The site on this phosphoribosylpyrophosphate synthetase from Bacteroidota mixes aspartates and small polar side chains with a few hydrophobic ones, spread over helices, strands and loops. Polar groups are already well served by water, so a binder that covers them has to make up for the interactions it displaces. The binder here is a nanobody (VHH).

Target sequence: MQYEIPSTDADMKTLSSCINKLASDGYTEQFQISEDGLLSSGKGKNYRPEQVHVVNFFRFEGSSDPDDNSILYAIETDGGEKGTLTDAYGTYADPRVGKFMKEVEDISKKK

Starting nanobody: DVQLVESGGGLVQPGGSLRLSCAASESITSSNYYAWYRQGPGEQRELVAVIGSGGKTDYADSVKGRFTISRDNAKNMVYLLMSNLRPEDTAVYYCNRLNSGPWGQGTQVTVSS

Predicted structure:
């Protein structure tokens, strides 16, 4: 990850406002994790962890249920795509997302 | 891949109401995030509502208090109830699962007197 603490300004308080702000900054692609890596939904292209750069991330907590937490990654790829990946945090988290992002982080530290 | 088909759009007067539907090709689960987006003429696509894990909802400020997102897991449906519609709500509305495949054709909503 690009391991900065997330901004706390008004545009970044909720998942929807953060997604919309990032889209206005050019992060319009929706990513997902597939068996072959980070998949760009619009382009159908898979990226390996060494091709992926997390430029920021944001954590959002549910008001009354800790299982409602979510995390949003702002991502740039070596293929020139900018977009986001949303995951749950905690019980509903996708373990493939966590594994992939850990590998991205580990590669970043080795440089 | 999940296919999501939007319907329920149309022409409506200002102040009117409309319910959009989103039919999914696979089972809808409470662990996935589903969202409605809209794109007006010459505008960037905007997320307007999301329903996530545990049924939590979140709304863009532009629609808060007027739009309600919901889902029916048994019917594989996601809905957007739009009330007190304004001309600026005119757009093509898209349903999508967050972190999911390409956009569908959408459903046109036109709010005009």
């Amino acid at each position: 990850m690009q391991y900065e603490i997330p901004s706390t300004d008004a545009d970044m308080k909720t998942l929807s406002s953060c997604i919309n702000k990032l889209a206005s900054d050019g992060y319009t692609e929706q990513f997902q994790i597939s068996e072959d890596g980070l998949l760009s939904s619009g382009k159908g292209k898979n990226y390996r962890p060494e091709q992926v750069h997390v430029v920021n991330f944001f954590r959002f907590e549910g008001s009354s249920d800790p299982d409602d937490n979510s995390i949003l990654y702002a991502i740039e790829t070596d293929g020139g795509e900018k977009g986001t990946l949303t995951d749950a945090y905690g019980t509903y988290a996708d373990p493939r997302v966590g594994k992939f992002m850990k590998e991205v982080e580990d590669i970043s530290k080795k440089k | 891949d999940v296919q999501l088909v939007e319907s329920g759009g149309g022409l409506v007067q200002p102040g009117g109401s409309l319910r959009l539907s989103c039919a999914a090709s696979e089972s809808i689960t409470s662990s996935n995030y589903y969202a409605w987006y809209r794109q007006g003429p010459g505008e960037q696509r905007e997320l307007v509502a999301v329903i996530g894990s545990g049924g939590k909802t979140d709304y863009a400020d532009s629609v808060k208090g007027r739009f309600t997102i919901s889902r029916d897991n048994a019917k594989n449906m996601v809905y957007l109830l739009m009330s007190n519609l304004r001309p600026e709500d005119t757009a093509v509305y898209y349903c999508n699962r967050l972190n999911s495949g390409p956009w569908g054709q959408g459903t046109q909503v036109t709010v005009s007197s």

Residues are numbered sequentially along each chain, with no antibody numbering scheme. However believable they look, all structures and binding effects here are computed, not measured. Each variant is built on the current lead, the best design up to that point, and compared with it.

## N99R

N99R, in the binder's CDR3, ranks lower than the starting design. Asn99 lies against target Gln32, Leu85 and Thr86, hydrogen-bonds to the Thr86 backbone, and uses its own backbone to bond with Gln30. The arginine variant cannot be placed reliably on the target. A long, charged side chain probably fits poorly where a short amide meets a strand, and Asn99 stays.

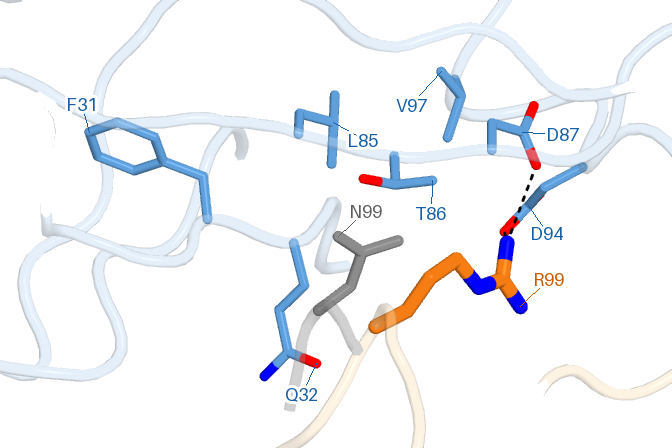
N99R is shown near target Gln32, Leu85 and Thr86, with the old side chain gray, the new one orange and target residues blue. The close-ups each come from a single predicted structure, whose polar contacts are dashed; the text goes by what most predictions agree on, which may be fewer bonds.

## D58L

The predicted effect of D58L, in CDR2, is strongly negative. Binder Asp58 hydrogen-bonds to the side chain and backbone of Ser16, in a target helix. Leucine is of similar size, but its side chain cannot form hydrogen bonds, which may be why the variant has no dependable binding position.

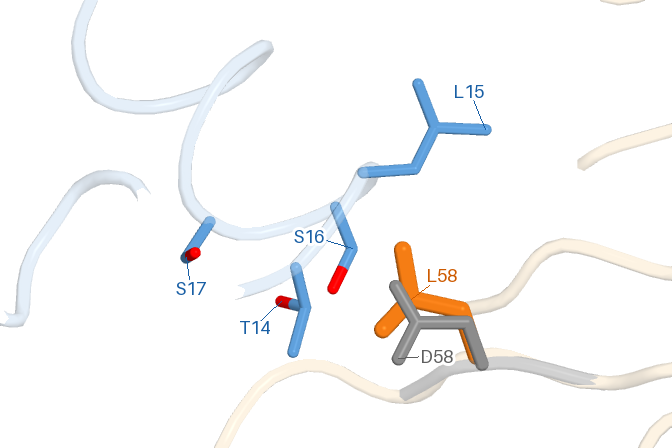
D58L is overlaid on the earlier design's pose, beside target Thr14, Leu15, Ser16 and Ser17.

## N99M

With N99M, the design ranks lower than the current lead. Methionine is flexible and uncharged, but it lacks the amide that bonds to the backbone of target Thr86, and the modelled complex is uncertain. Since arginine also ranks lower here, loss of that amide or excess length is a likelier cause than charge alone.

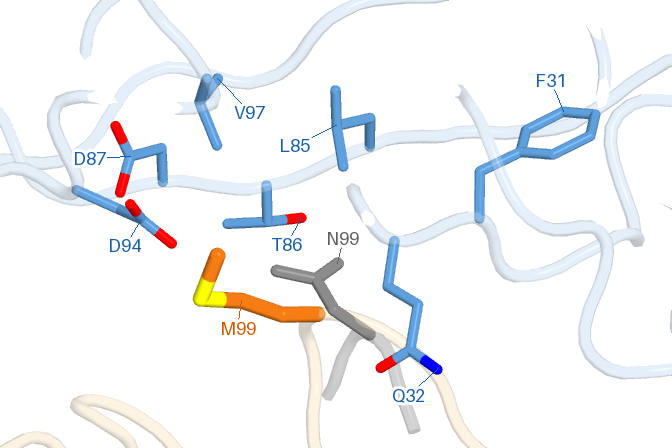
N99M is shown with target Phe31, Gln32, Leu85 and Thr86.

## G54E

The CDR2 replacement G54E has a negative predicted effect. Binder Gly54 only grazes target Asp68 and Tyr92, and the glutamate variant is too uncertain in position for contacts to be assigned. Repulsion between the new carboxylate and the target's aspartates is a plausible reason. The starting design remains the current lead.

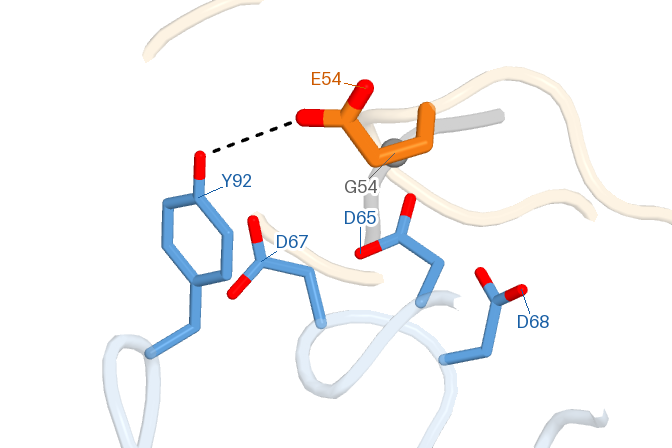
G54E is shown near target Asp65, Asp67, Asp68 and Tyr92.

## G52F

G52F, also in CDR2, ranks higher and becomes the current lead. Glycine makes no lasting contact, whereas the phenylalanine ring rests against target Leu15 and Asp68, apparently filling an empty space. Nearby, binder Tyr33 gains a hydrogen bond to the backbone of target Asn69, and the backbone of binder Gly54 gains one to Asp68.

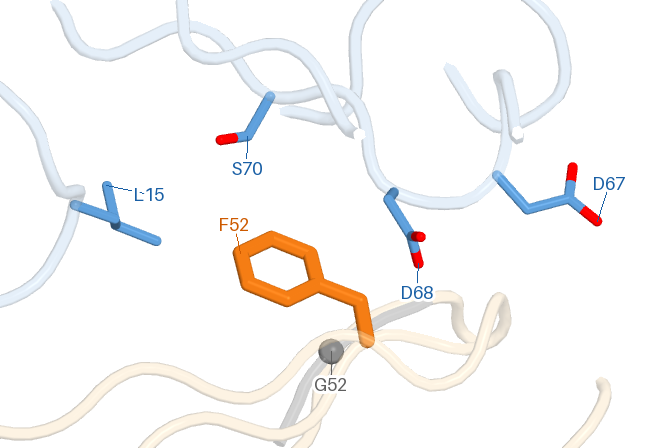
G52F is shown with target Leu15, Asp67, Asp68 and Ser70.

## Y33H, G54D and S100Y

Combining Y33H, G54D and S100Y, one in each CDR, gives a strongly negative predicted effect. In the current lead, Tyr33 bonds to the backbone of target Asn69 and touches Ser70 and Ala88, the Gly54 backbone bonds to target Asp68, and Ser100 just reaches target Gln32. No trustworthy complex emerges for the variant. Histidine may be too short to stand in for tyrosine, and aspartate may repel Asp68, but the effects cannot be separated.

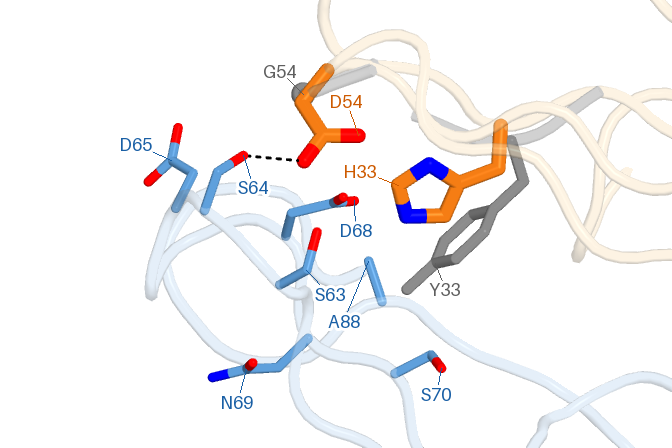
Y33H and G54D are shown near target Asp65, Asp68, Asn69, Ser70 and Ala88.

## F52K

The predicted effect of F52K is positive, and lysine is carried forward. The ring's contacts with target Leu15 and Asp68 give way to a salt bridge with Asp68, suggesting that a complementary charge suits this space better than bulk alone. Binder Tyr33 also gains a hydrogen bond to target Ser70, and the backbone of binder Asn99 bonds to target Gln30 and Ser41.

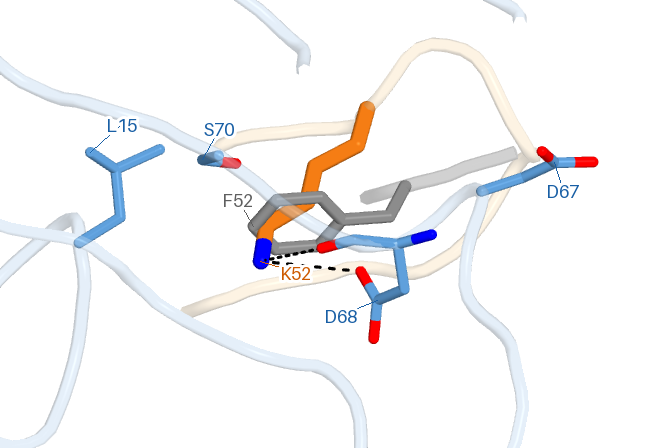
F52K is shown beside target Leu15, Asp67, Asp68 and Ser70.

## Y33S and G54D

A variant carrying Y33S and G54D ranks far lower. Binder Tyr33 now sits against target Leu15, Ser70, Thr86 and Ala88 and hydrogen-bonds to Ser70 and the Asn69 backbone, while binder Gly54 brushes target Asp67 and Tyr92. The variant's placement is unresolved. Serine is probably too small to cover the tyrosine's patch, and aspartate again brings negative charge toward acidic residues, so either replacement could be responsible.

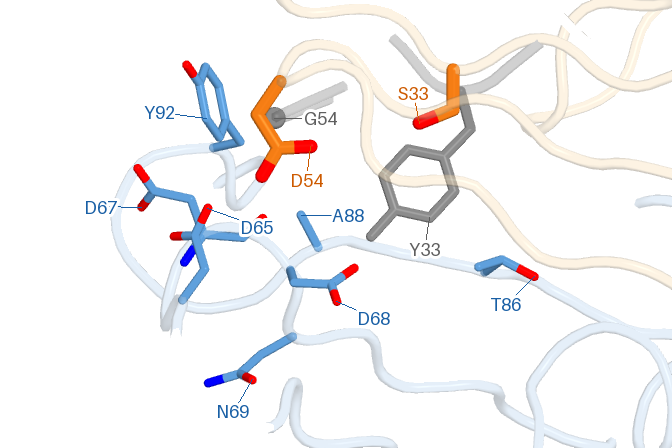
Y33S and G54D are overlaid on the earlier design's pose, near target Asp67, Asp68, Asn69, Thr86, Ala88 and Tyr92.

## G54H and L98I

Together, G54H in CDR2 and L98I in CDR3 rank higher, and both enter the current lead. His54 settles against target Asp67 and Tyr92, which glycine hardly reaches, while Ile98 touches target Thr86 just as leucine does. Binder Lys56 gains contact with target Asp65 and Asp67, including a salt bridge to Asp65, although binder Ser53 loses contact with Tyr92. The visible changes cluster around the histidine, which adds surface without negative charge, but neither replacement is tested alone.

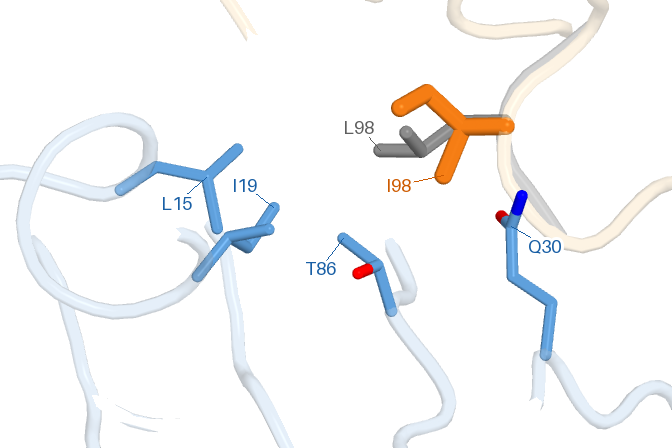
L98I is shown with target Leu15, Ile19, Gln30 and Thr86.

## K52F

K52F puts phenylalanine back at position 52, with a strongly negative predicted effect. Lys52 forms a salt bridge with target Asp68 and a hydrogen bond to its backbone, whereas the ring only touches Leu15. Binder Tyr33 also loses its Leu15 contact and its bonds to target Asn69 and Ser70. A new contact between binder Trp103 and target Gln30 does not compensate. Lysine thus seems to support its neighbour's fit as well as supplying charge.

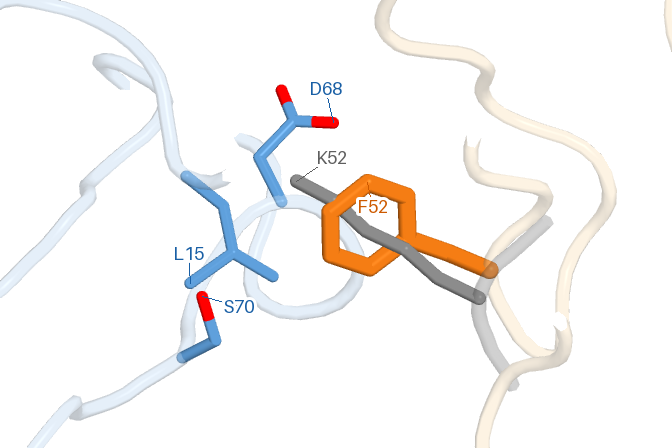
K52F is shown next to target Leu15, Asp68 and Ser70.

## G101I

The CDR3 variant G101I ranks far lower. Glycine skims target Ser41 and Gly42, while isoleucine presses against Gln32 and Ser41, and binder Trp103 picks up contact with target Gln30. However, the backbone of binder Asn99 loses its bond to Gln30, and binder Lys56 no longer lies against target Asp65 and Asp67. The branched side chain may distort the loop or shift the binder, costing more than the local contact gains.

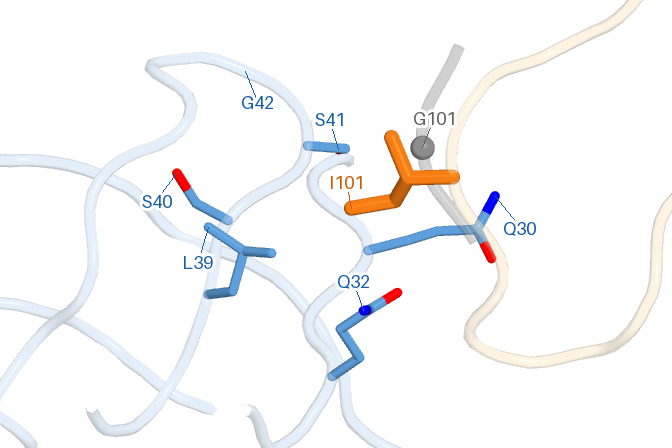
G101I is shown with target Gln30, Gln32, Ser41 and Gly42.

## V50R

For V50R, in CDR2, the predicted effect is strongly negative. Valine makes only glancing contact with target Leu15 and Ser16, and the arginine variant finds no convincing position. There is probably too little room here for a large charged group, especially beside a leucine.

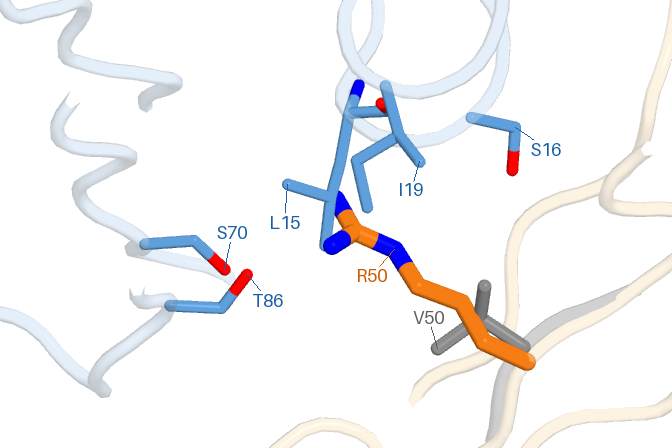
V50R is overlaid on the earlier design's pose, near target Leu15, Ser16, Ile19, Ser70 and Thr86.

## Y33T

Y33T alone, in CDR1, ranks far below the current lead. Tyrosine spans target Leu15, Ser70, Thr86 and Ala88 and bonds to Asn69 and Ser70, but threonine holds no stable contact. Binder Lys56 also loses its contacts with target Asp65 and Asp67, salt bridge included. New interactions of binder Tyr59 with target Ser16 and binder Trp103 with target Gln30 do not offset this. The reach of the ring and its hydroxyl appears to matter, consistent with the earlier variants containing histidine or serine here.

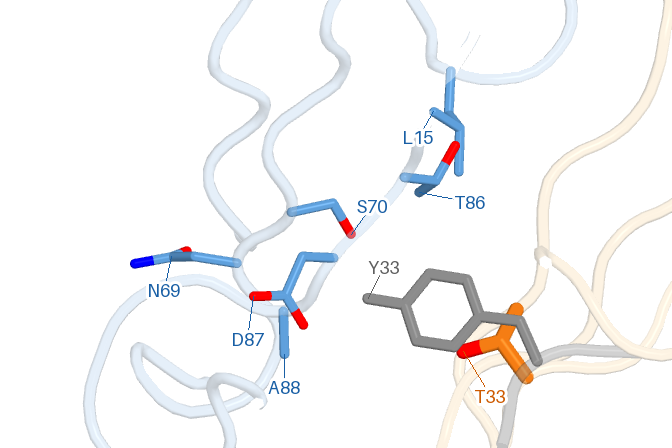
Y33T is shown among target Leu15, Asn69, Ser70, Thr86 and Ala88.

## D58S

The replacement D58S has a negative predicted effect. Binder Asp58 bonds to the backbones of target Leu15 and Ser16 and to the Ser16 side chain. Serine keeps the Ser16 bonds, and the binder backbone at positions 58 and 59 adds to them, but the Leu15 bond disappears, as does the contact of binder Lys56 with target Asp67. Serine seems a partial substitute for the carboxylate, which would explain why it costs less than leucine.

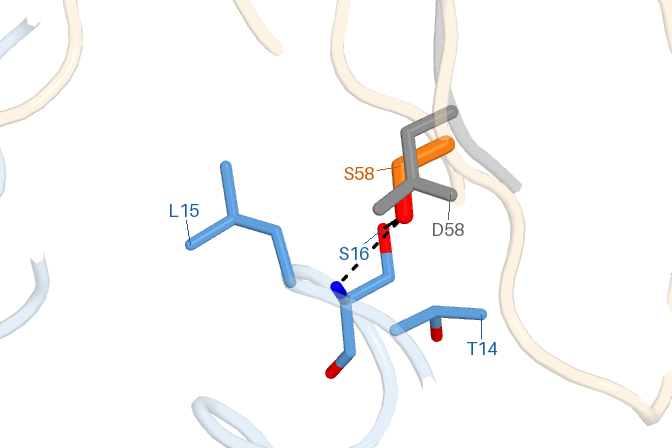
D58S is shown beside target Thr14, Leu15 and Ser16.

## D58G and I98T

Paired, D58G and I98T rank far lower. Glycine removes the side chain that bonds to target Leu15 and Ser16, and threonine puts a smaller, more polar group where isoleucine meets target Thr86. The complex cannot be modelled with confidence. The other replacements of Asp58 make its loss a likely contributor, while the share of I98T is unknown.

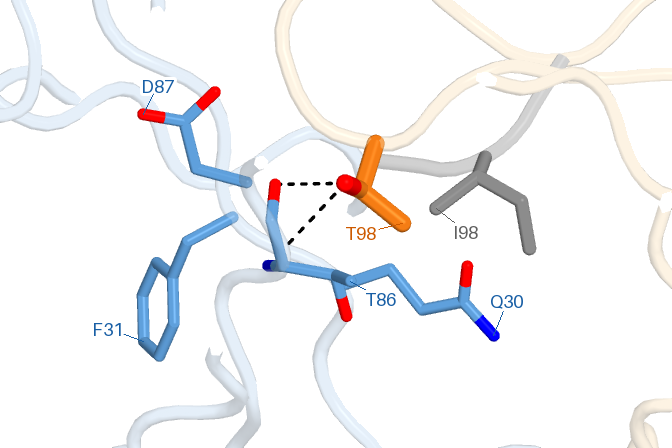
I98T is shown with target Gln30, Phe31, Thr86 and Asp87.

## S53R, S100Y and P102L

S53R in CDR2, with S100Y and P102L in CDR3, has a positive predicted effect, and all three are kept. Each original residue touches the target only lightly. Arg53 now forms a salt bridge with target Asp67 and lies against it and Tyr92. Tyr100 bonds through its backbone to target Gln30 and Ser41, and Leu102 rests on Ser41.

Elsewhere, binder Tyr37 and Asn96 gain hydrogen bonds to Gln30, and binder His54 gains one to Asp67 while leaving Tyr92. Binder Gln44 loses contact with target Ala23, and the Asn99 backbone loses its bond to Ser41. Better charge pairing and a resettled CDR3 may both help, though no single replacement can be credited.

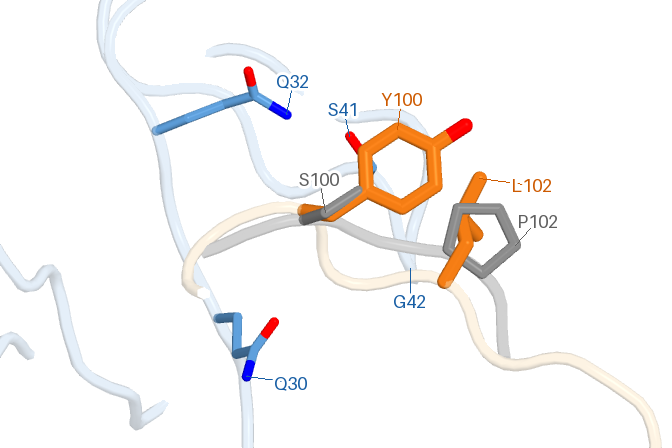
S100Y and P102L are shown near target Gln30, Gln32, Ser41 and Gly42.

## The resulting design

The best design carries G52K, S53R, G54H, L98I, S100Y and P102L relative to the start. It ranks far higher than the starting nanobody, and its interface is predicted with confidence.

Final sequence: DVQLVESGGGLVQPGGSLRLSCAASESITSSNYYAWYRQGPGEQRELVAVIKRHGKTDYADSVKGRFTISRDNAKNMVYLLMSNLRPEDTAVYYCNRINYGLWGQGTQVTVSS

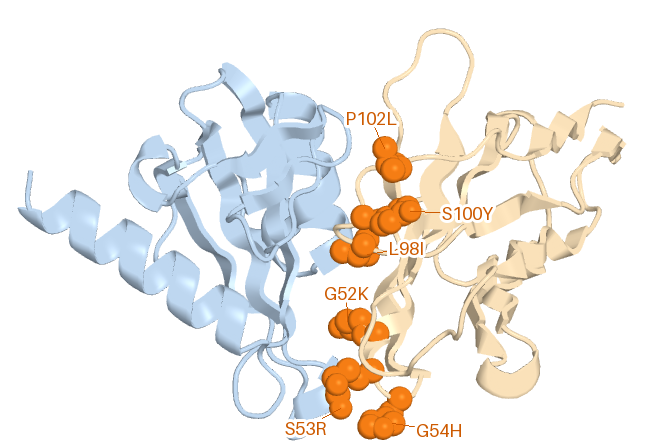
The whole final complex is shown with the target pale blue, the binder pale orange and the side chains that differ from the start as orange spheres.

## What the target wants from a binder

The predictions favor positive and hydrogen-bonding side chains in CDR2, facing the target's acidic stretch. Binder Lys52 pairs with target Asp68, Arg53 with Asp67 and Lys56 with Asp65, while binder His54 also bonds to Asp67. The evidence is clearest at position 52, where lysine outranks phenylalanine and phenylalanine outranks glycine. Arg53 and His54 are supported only as parts of combined changes.

They also favor keeping the binder's tyrosine at 33 to reach target Leu15, Ser70 and Thr86, its aspartate at 58 to bond with Leu15 and Ser16, and its asparagine at 99 to meet the Thr86 backbone. Around these, binder Tyr37, Asn96 and the CDR3 backbone hydrogen-bond to target Gln30. Nonpolar contact comes from binder Leu47 on target Ser16 and Ile19, Ile98 on Thr86, and Leu102 on Ser41.

The predictions disfavor acidic residues at binder position 54, smaller side chains at 33, loss of the carboxylate at 58 and long side chains at 99. Arginine at 50 and isoleucine at 101 also rank poorly, so a position that makes little contact does not necessarily have room for a larger residue.